The target is acyl carrier protein from Streptomyces.

Target sequence (residues cited without a prefix): MATTASHLIEILSHKFDLGDHITPTTPFTDLDLDSLVLVELAVILSRTYGVPVDESELAEAGTVDEVVALLATKRTAAA

Starting antibody Fv (heavy chain H: and light chain L:, each numbered sequentially): VH: EVQLVESGGGLVQPGGSLRLSCAASGFTVKDYAFSWVRQAPGKGLEWVSVIFIGGNTNYADSVKGRFTISRHNSKNTLYLQMNSLRAEDTAVYYCARLQAPQEVWGQGTTVTVSS VL: DIVMTQSPSFLSASVGDRVTITCRASQGIDIYLAWYQQKPGKAPKLLIYAASHLGSGVPSRFSGSGSGTEFTLTISSLQPEDFATYYCQQLYDQSAFTFGQGTKLEIK

Predicted complex (target, then binder):
């Protein structure tokens, strides 16, 4: 049951206190994400998933679902 | 613009060796992971091997110990060294850059292992 | 190794039909599933990655869904150029990125 999407939603909801109605398709533009949140999220995801992720990639992805796809692509290339 | 070109295929006897090349252009092989994928005549796709960005490798059980994937950054080229070849290794061999959404595949090179 | 099983092995359909191809994994692979199209004499082309995301330049009539062990590829309105064999590939088990056996799509 625990998925990459659910972990990312948990981080956004609880660690960054961005609400409890976030879905995988909720646009980041509907959330109060500032650049410091995106920088910190990039650090968390890079360490958790062992792949380099930066804030511009997260901003460009724009939803949890697209971030999950980005991470999957990076995981496939790195072992 | 971005391209992979395989070469080195040919006819070889069982027990022989062959080295396939996969020359990259338009990008640097150092920054990507690559797979070799083969397809026997009239059959489906079979994954053969991967080399990851960091240089670690994995192989299908059917080729483990006989095939070696490598990367030569200075030549911008991937290789597949194939030893102890068997008739069941007969296939078209493709190399592919693992980078969704923009994967790059070569057109393949044919290996025929026949007495 | 994770065994990927496609169904059907062969499919015959008309232009304009909605086509669904299924891929089942022998164990959970989360969303680490890609779909490929291959035409005779050509290299495979990436259609779908991460179970549901379109590859570059892939028409929107293609879609993917599923997670865990069951996945589908759907073509919403079949076109003449969609004659091909379709393969799924799991990318979860990094020791072996196995393919399904393929589904050949023919036009009636």
């Amino acid at each position: 049951m625990a998925t990459t999407a659910s972990h990312l939603i948990e981080i956004l909801s609880h660690k960054f206190d961005l609400g409890d109605h976030i879905t995988p398709t909720t646009p980041f533009t509907d959330l109060d994400l500032d650049s410091l949140v995106l920088v910190e999220l990039a650090v968390i995801l890079s360490r958790t998933y062992g792949v380099p992720v930066d804030e511009s990639e997260l901003a460009e992805a724009g939803t949890v679902d697209e971030v999950v796809a980005l991470l999957a692509t990076k995981r496939t290339a790195a072992a | 613009e971005v391209q992979l070109v395989e070469s080195g295929g040919g006819l070889v006897q069982p027990g022989g060796s062959l080295r396939l090349s996969c020359a990259a252009s338009g990008f640097t092989v150092k920054d990507y992971a690559f797979s070799w994928v083969r397809q026997a005549p009239g059959k489906g796709l079979e994954w053969v091997s991967v080399i990851f960005i960091g240089g670690n490798t994995n192989y299908a059980d059917s080729v483990k110990g006989r095939f070696t994937i490598s990367r030569h950054n200075s030549k911008n080229t991937l290789y597949l060294q194939m030893n102890s070849l068997r008739a069941e290794d007969t296939a078209v061999y493709y190399c592919a850059r693992l980078q969704a959404p923009q994967e790059v595949w070569g057109q393949g090179t044919t290996v025929t292992v026949s007495s | 190794d994770i065994v990927m099983t496609q169904s059907p092995s062969f499919l015959s359909a008309s232009v304009g039909d909605r086509v669904t191809i299924t891929c089942r994994a022998s164990q959970g692979i989360d969303i680490y599933l890609a779909w490929y199209q291959q035409k005779p004499g050509k290299a495979p082309k990436l259609l779908i990655y991460a179970a549901s995301h379109l590859g570059s330049g892939v028409p929107s009539r293609f879609s993917g869904s599923g997670s865990g062990t069951e996945f589908t590829l759907t073509i919403s309105s079949l076109q003449p150029e969609d004659f091909a064999t379709y393969y799924c590939q799991q990318l979860y088990d990094q020791s072996a990125f196995t393919f399904g056996q393929g589904t050949k799509l023919e036009i009636k």

All structures and binding outcomes here are computed predictions, not measurements.

## Round 1

For L:p.Gln94Lys, predicted binding is higher, and this variant becomes the reference for further mutation. Like the glutamine, L:Lys94 in CDR-L3 hydrogen-bonds to the backbone of Arg75 and Ala78, but it also rests against Arg75. That packing may outweigh both the nearby like charges and a lost hydrogen bond between H:Asn56 and Ala79.

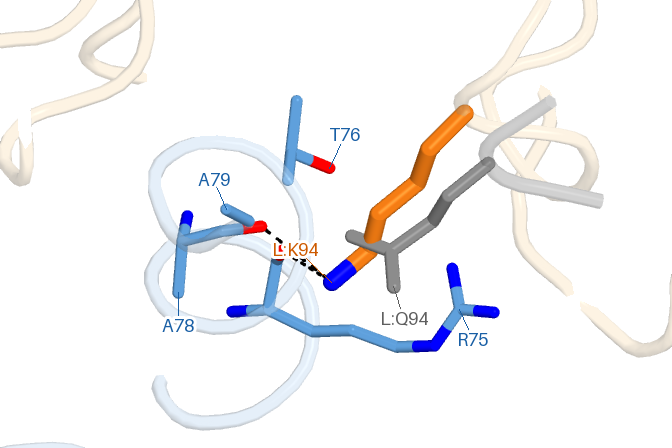
L:p.Gln94Lys beside Arg75 and Ala78, with the old side chain gray, the new one orange and target residues blue. The close-ups each come from a single predicted structure, whose polar contacts are dashed; the text counts only contacts that most of the models share.

## Round 2

Carrying L:p.Ala50Trp, the modelled complex appears less stable than the reference. In CDR-L2, alanine touches only Ala69; tryptophan also reaches Ala72, Thr73 and Thr76, hydrogen-bonding to Thr73 and the Ala69 backbone. L:Phe97 loses Thr76, but the contacts do not clearly explain the decline.

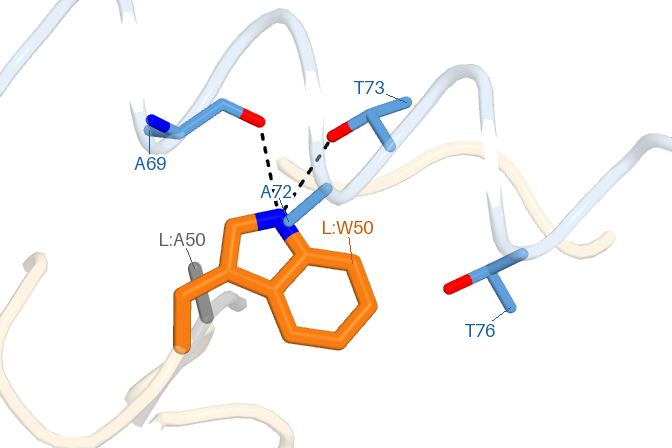
L:p.Ala50Trp beside Ala69, Ala72, Thr73 and Thr76.

## Round 3

As predicted here, H:p.Lys30Ser + L:p.Leu91Asp is a large loss for binding. No reliable complex emerges. H:Lys30 has no lasting target contact, whereas L:Leu91 lies against Thr76 and bonds to Arg75 through its backbone. Burying a carboxylate there is the likelier cause, though neither mutation is tested alone.

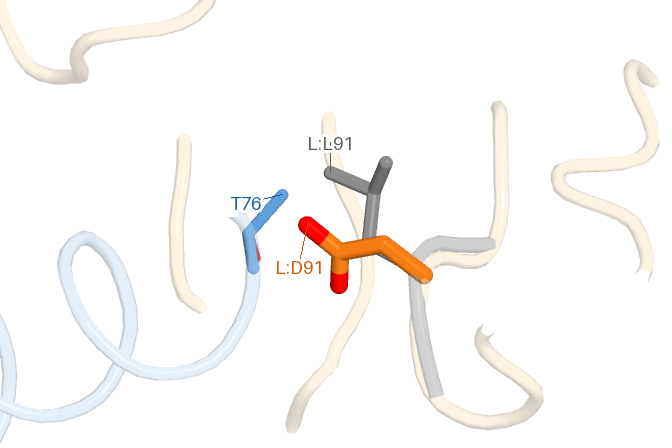
L:p.Leu91Asp near Thr76, overlaid on the earlier pose.

## Round 4

For H:p.Phe52Pro, predicted binding is far lower. The CDR-H2 phenylalanine covers the target's terminal Ala77, Ala78 and Ala79, while proline reaches only Ala79. These small side chains probably need a broad hydrophobic face, and proline may also distort the binder's backbone.

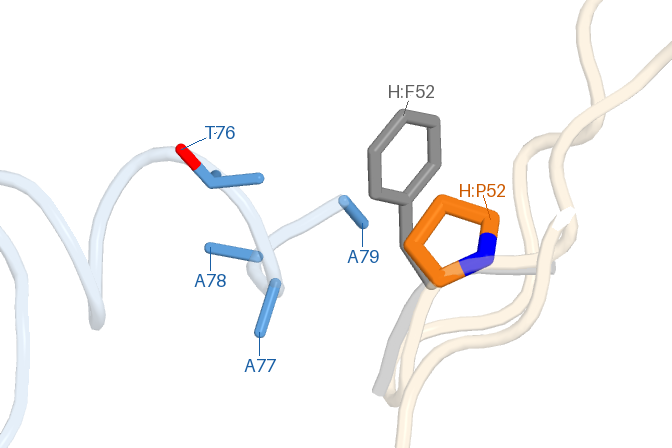
H:p.Phe52Pro beside Ala77, Ala78 and Ala79.

## Round 5

Carrying H:p.Phe52Met + H:p.Leu98Arg + L:p.His53Thr, the modelled complex appears far less stable than the reference. The binder cannot be placed with confidence. It gives up the rings covering the terminal alanines and Ala69, and gains a charge where H:Leu98 grazes Thr76 and Ala77. Any of these could be responsible.

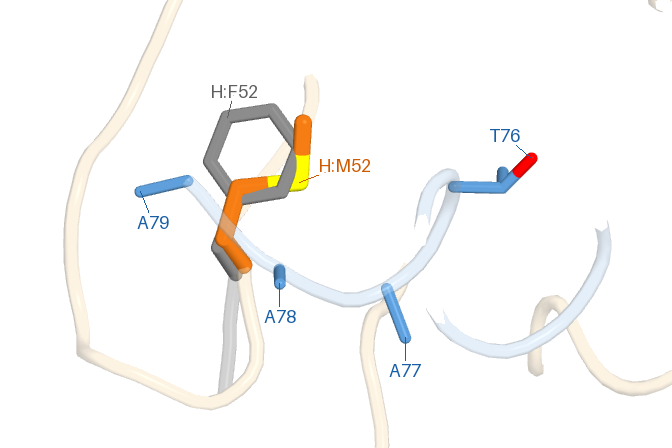
H:p.Phe52Met near Thr76 to Ala79, overlaid on the earlier pose.

## Round 6

By the model's account, L:p.Tyr49Ile + L:p.Phe97Trp is a large loss for binding. In the reference, framework residue L:Tyr49 meets Ala69 and L:Phe97 meets Thr76. The variant docks differently, with L:Ile49 against Glu40, Val43 and Arg47, and L:Trp97 against Arg47, suggesting that the original fit is disrupted.

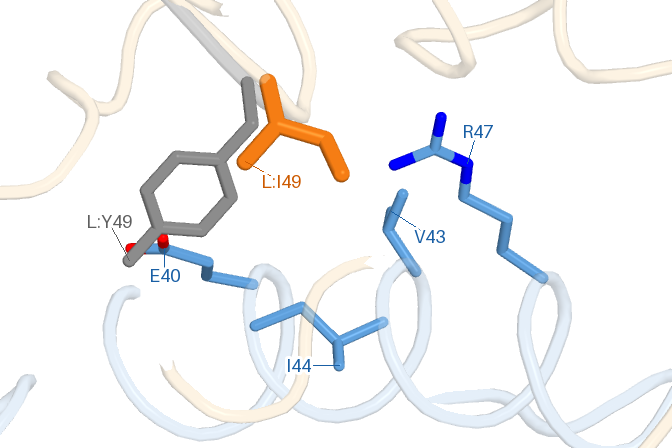
L:p.Tyr49Ile near Glu40, Val43 and Arg47, with the old binder overlaid on the new pose.

## Round 7

For H:p.Leu98Glu + L:p.Ile31Phe + L:p.Lys94Leu, predicted binding is far lower. No dependable arrangement results. Leucine cannot reproduce the side-chain hydrogen bonds of L:Lys94, glutamate brings charge near Thr76 and Ala77, and phenylalanine adds bulk where L:Ile31 skims Val68 and Ala72. Their effects cannot be separated.

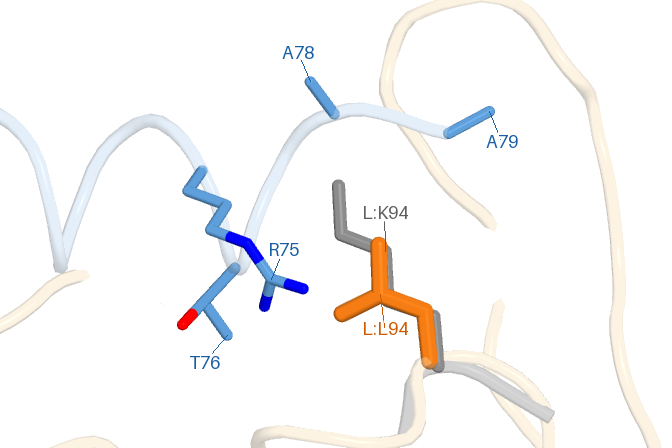
L:p.Lys94Leu near Arg75 and Ala78, overlaid on the earlier pose.

## Round 8

Carrying H:p.Ile53Leu + L:p.His53Phe, the modelled complex appears about as stable as the reference, which is retained. H:Leu53 preserves both the packing and the backbone-to-backbone hydrogen bond with Ala77. L:Phe53 keeps Ala69 and adds Asp65. CDR-H3 gains contacts while L:Ala50 loses Ala69, so the changes may offset one another.

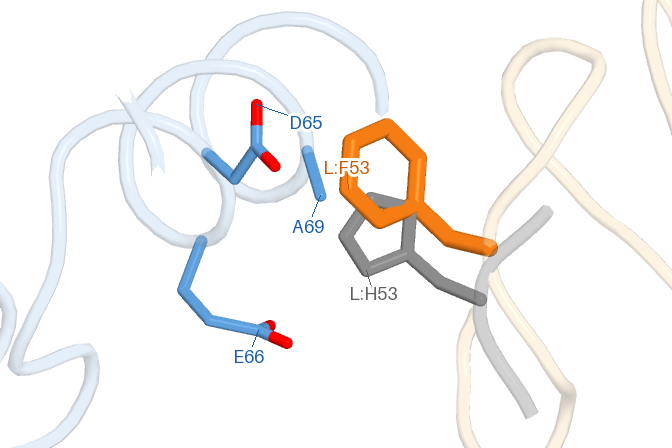
L:p.His53Phe beside Asp65, Glu66 and Ala69.

## Round 9

In the prediction, L:p.Leu91Phe + L:p.Tyr92Leu + L:p.Phe97Met is a large loss for binding. The binder's placement becomes uncertain. Together, the original CDR-L3 residues hold Arg75 through backbone hydrogen bonds and flank Thr76; reshaping all three may displace that backbone.

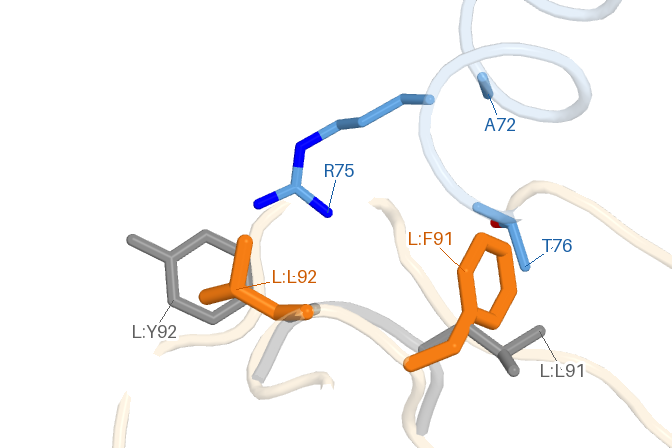
L:p.Leu91Phe + L:p.Tyr92Leu near Arg75 and Thr76, overlaid on the earlier pose.

## Round 10

For H:p.Ala100Tyr, predicted binding is essentially steady, and the reference stands. The CDR-H3 alanine only brushes Thr73, whereas tyrosine contacts Ala69, Ala72 and Thr73, and its backbone bonds to Thr73. However, the binder shifts, and L:Tyr32, L:Ala50 and L:His53 lose packing. Heavy-chain contact seems to replace light-chain contact.

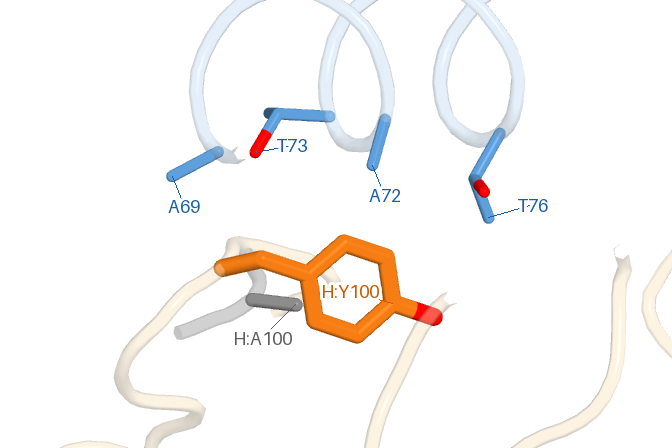
H:p.Ala100Tyr near Ala69, Ala72 and Thr73, with the old binder overlaid on the new pose.

## Round 11

Carrying H:p.Gln99Ala + L:p.Tyr92Gln, the modelled complex appears more stable than the reference, and both mutations are kept. L:Gln92 retains its backbone hydrogen bond to Arg75 and adds one from its amide, a good acceptor for arginine. H:Ala99 stays marginal to Thr73, but H:Leu98 now packs against Thr76 as L:Leu91 releases it, and the H:Ala100 backbone bonds to Thr73. Either mutation could drive the gain.

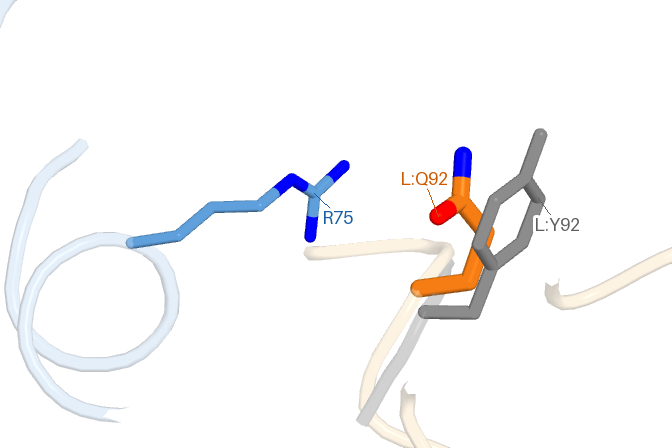
L:p.Tyr92Gln beside Arg75.

## Round 12

As modelled, H:p.Phe52Lys + L:p.Tyr32Trp + L:p.Tyr49Leu is a large loss for binding. No trustworthy complex forms. Three aromatic contacts change: H:Phe52 with the terminal alanines, L:Tyr32 with Ala72 and Arg75, and L:Tyr49 with Ala69. Charged lysine seems a poor partner for alanines, although its effect is not isolated.

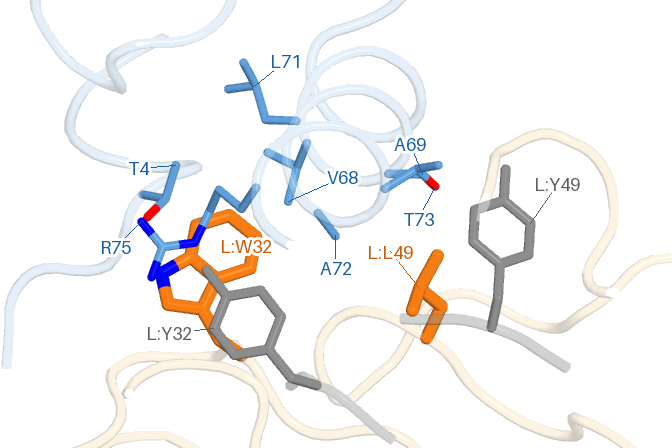
L:p.Tyr32Trp + L:p.Tyr49Leu near Ala69, Ala72 and Arg75.

## Round 13

For H:p.Ala100Tyr + L:p.Ala50Trp + L:p.Gln92Asn, predicted binding is higher, and all three join the reference. The binder shifts, and L:Trp50 trades Ala69 for a patch formed by the target's Thr4, Tyr49, Leu71, Ala72 and Arg75. H:Tyr100 keeps the Thr73 bond and covers Ala72 and Thr76, while H:Pro101 takes up Ala69. L:Asn92 retains only the side-chain bond to Arg75, and L:His53 loses hydrogen bonds to Asp65 but gains Val68.

Neither aromatic mutation helps alone in the earlier background, so their value probably depends on each other or on the accompanying changes.

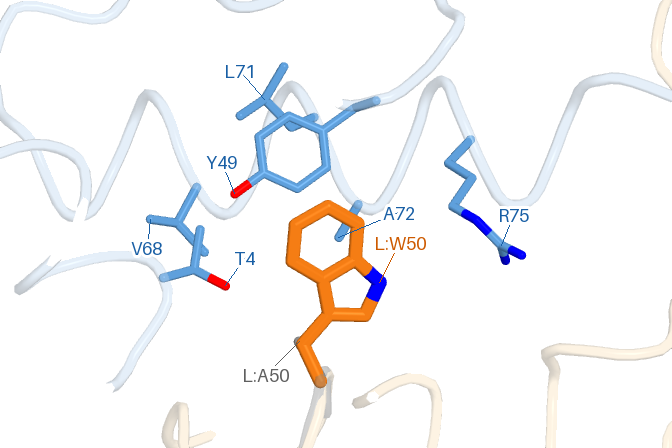
L:p.Ala50Trp near the target's Thr4, Tyr49 and Leu71, with the old binder overlaid on the new pose.

## Round 14

Carrying H:p.Ala33Leu + H:p.Phe52Val + L:p.Tyr32His, the modelled complex appears far less stable than the reference. Its geometry is unresolved. Leucine may crowd Ala77 where H:Ala33 fits, valine may be too short to span the terminal alanines, and histidine offers Arg75 a smaller ring.

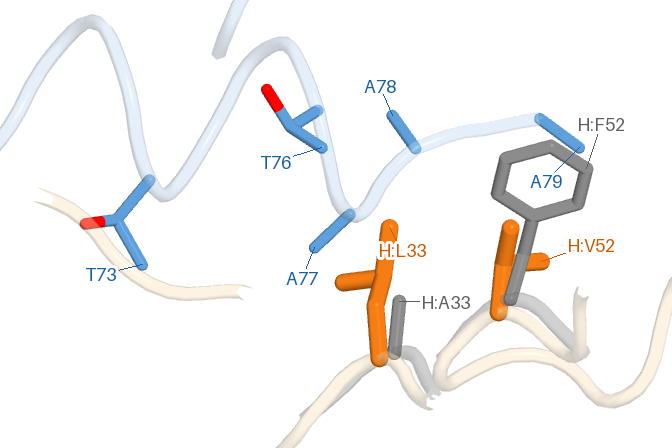
H:p.Ala33Leu + H:p.Phe52Val near Ala77 to Ala79, overlaid on the earlier pose.

## Round 15

By this prediction, H:p.Tyr100Ser + L:p.Tyr32Arg + L:p.Tyr49Arg is a large loss for binding. No convincing docking remains. The three tyrosines collectively cover Ala69, Ala72, Arg75 and Thr76. Losing their rings probably costs packing, and L:Arg32 may also repel Arg75.

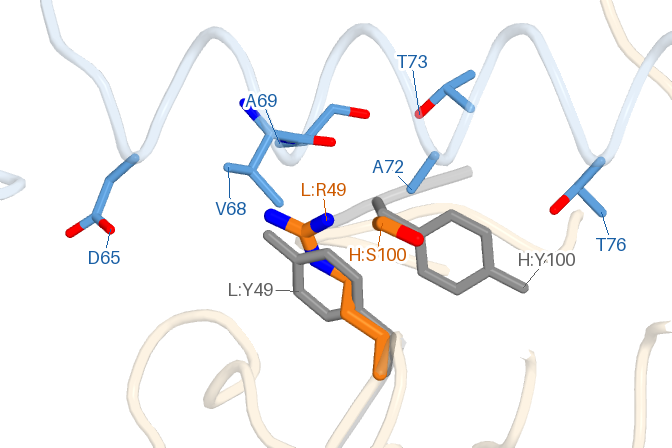
H:p.Tyr100Ser + L:p.Tyr49Arg near Ala69, Ala72 and Thr76, overlaid on the earlier pose.

## Round 16

For H:p.Phe52His + L:p.His53Phe + L:p.Asn92Tyr, predicted binding is far lower. The new contacts cannot be assigned reliably. A more polar ring replaces H:Phe52, and the amide that bonds to Arg75 disappears. Phenylalanine is tolerated in place of L:His53 in round 8, but that position now faces Thr4, Ala5 and Val68, so the tolerance may not transfer.

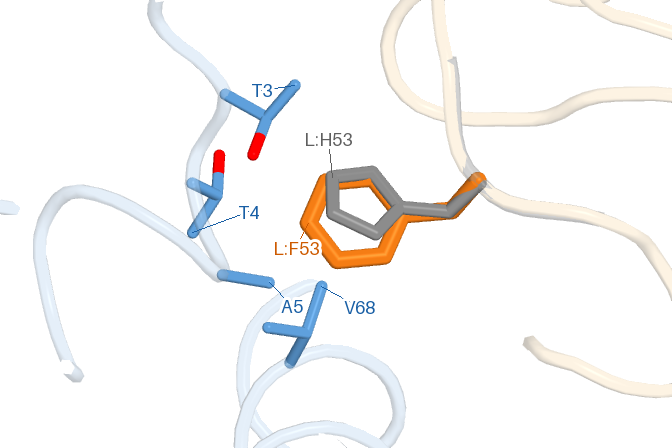
L:p.His53Phe near Thr4, Ala5 and Val68, overlaid on the earlier pose.

## Round 17

Carrying L:p.Tyr49Leu, the modelled complex appears far less stable than the reference. This single framework mutation leaves the binder without a well-defined position. L:Tyr49 lies across Ala69 and Ala72, and branched leucine presumably cannot match a flat ring on this shallow surface.

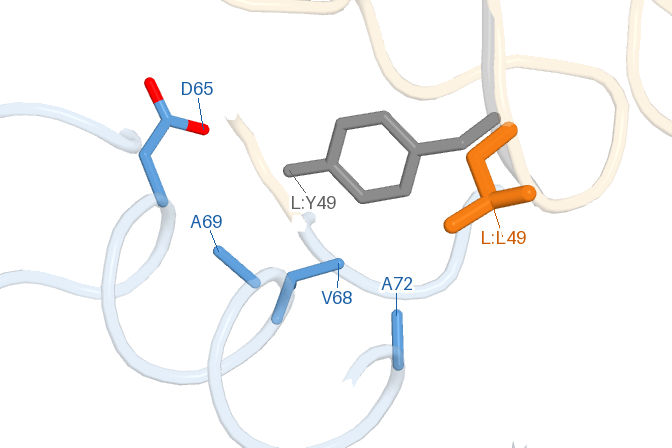
L:p.Tyr49Leu near Ala69 and Ala72, overlaid on the earlier pose.

## Round 18

As computed, H:p.Ala33Met + L:p.Lys94Tyr + L:p.Phe97Gln is a large loss for binding. The complex again lacks a reliable structure. Methionine may crowd Ala77, and tyrosine may forfeit the bonds from L:Lys94 to Arg75 and Ala78. L:Phe97 no longer touches the target consistently, but may support the binder's own structure.

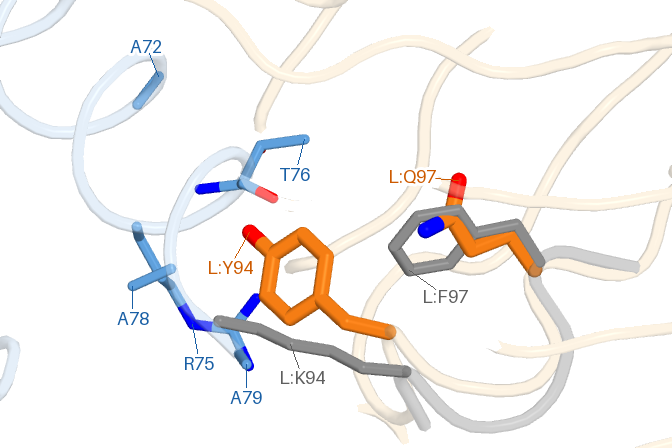
L:p.Lys94Tyr + L:p.Phe97Gln near Arg75, Thr76 and Ala78, overlaid on the earlier pose.

## The final design

The best design comes from round 13 and is predicted to bind far better than the start, with a confidently modelled interface. It carries H:p.Gln99Ala + H:p.Ala100Tyr + L:p.Ala50Trp + L:p.Tyr92Asn + L:p.Gln94Lys.

Final sequence: VH: EVQLVESGGGLVQPGGSLRLSCAASGFTVKDYAFSWVRQAPGKGLEWVSVIFIGGNTNYADSVKGRFTISRHNSKNTLYLQMNSLRAEDTAVYYCARLAYPQEVWGQGTTVTVSS VL: DIVMTQSPSFLSASVGDRVTITCRASQGIDIYLAWYQQKPGKAPKLLIYWASHLGSGVPSRFSGSGSGTEFTLTISSLQPEDFATYYCQQLNDKSAFTFGQGTKLEIK

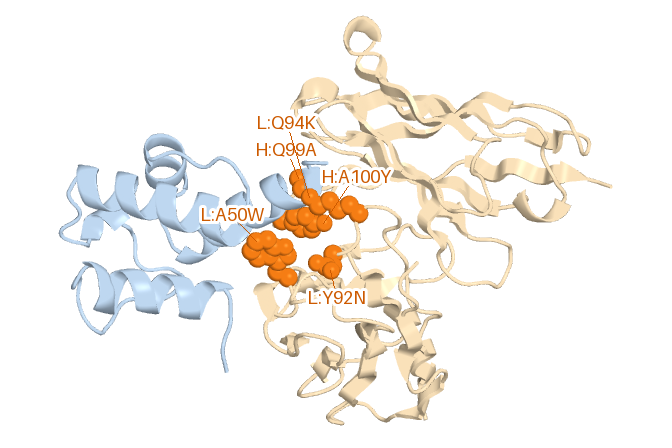
The final complex, with the target pale blue, the binder pale orange and mutated side chains as orange spheres.

The predictions favor broad aromatic faces against the target's alanine-rich last helix and tail: H:Phe52 over Ala77 to Ala79, and L:Tyr49 over Ala69 and Ala72. Single mutations support both. H:Tyr100 and L:Trp50 extend this coverage, but are favored only in a combination that shifts the binder.

Around Arg75, they favor hydrogen bonding backed by packing: an amide at L:92, lysine at L:94, the L:Leu91 backbone and the L:Tyr32 ring. At Ala77, the favored designs keep a small H:Ala33 and an aliphatic H:53 with its backbone bond.

They argue against replacing H:Phe52 or L:Tyr49. More tentatively, because the evidence comes from combined mutations, they disfavor bulk at H:33 and charge at H:98 or L:91. Extra contacts alone do not ensure better predicted binding, particularly when existing ones are lost in exchange.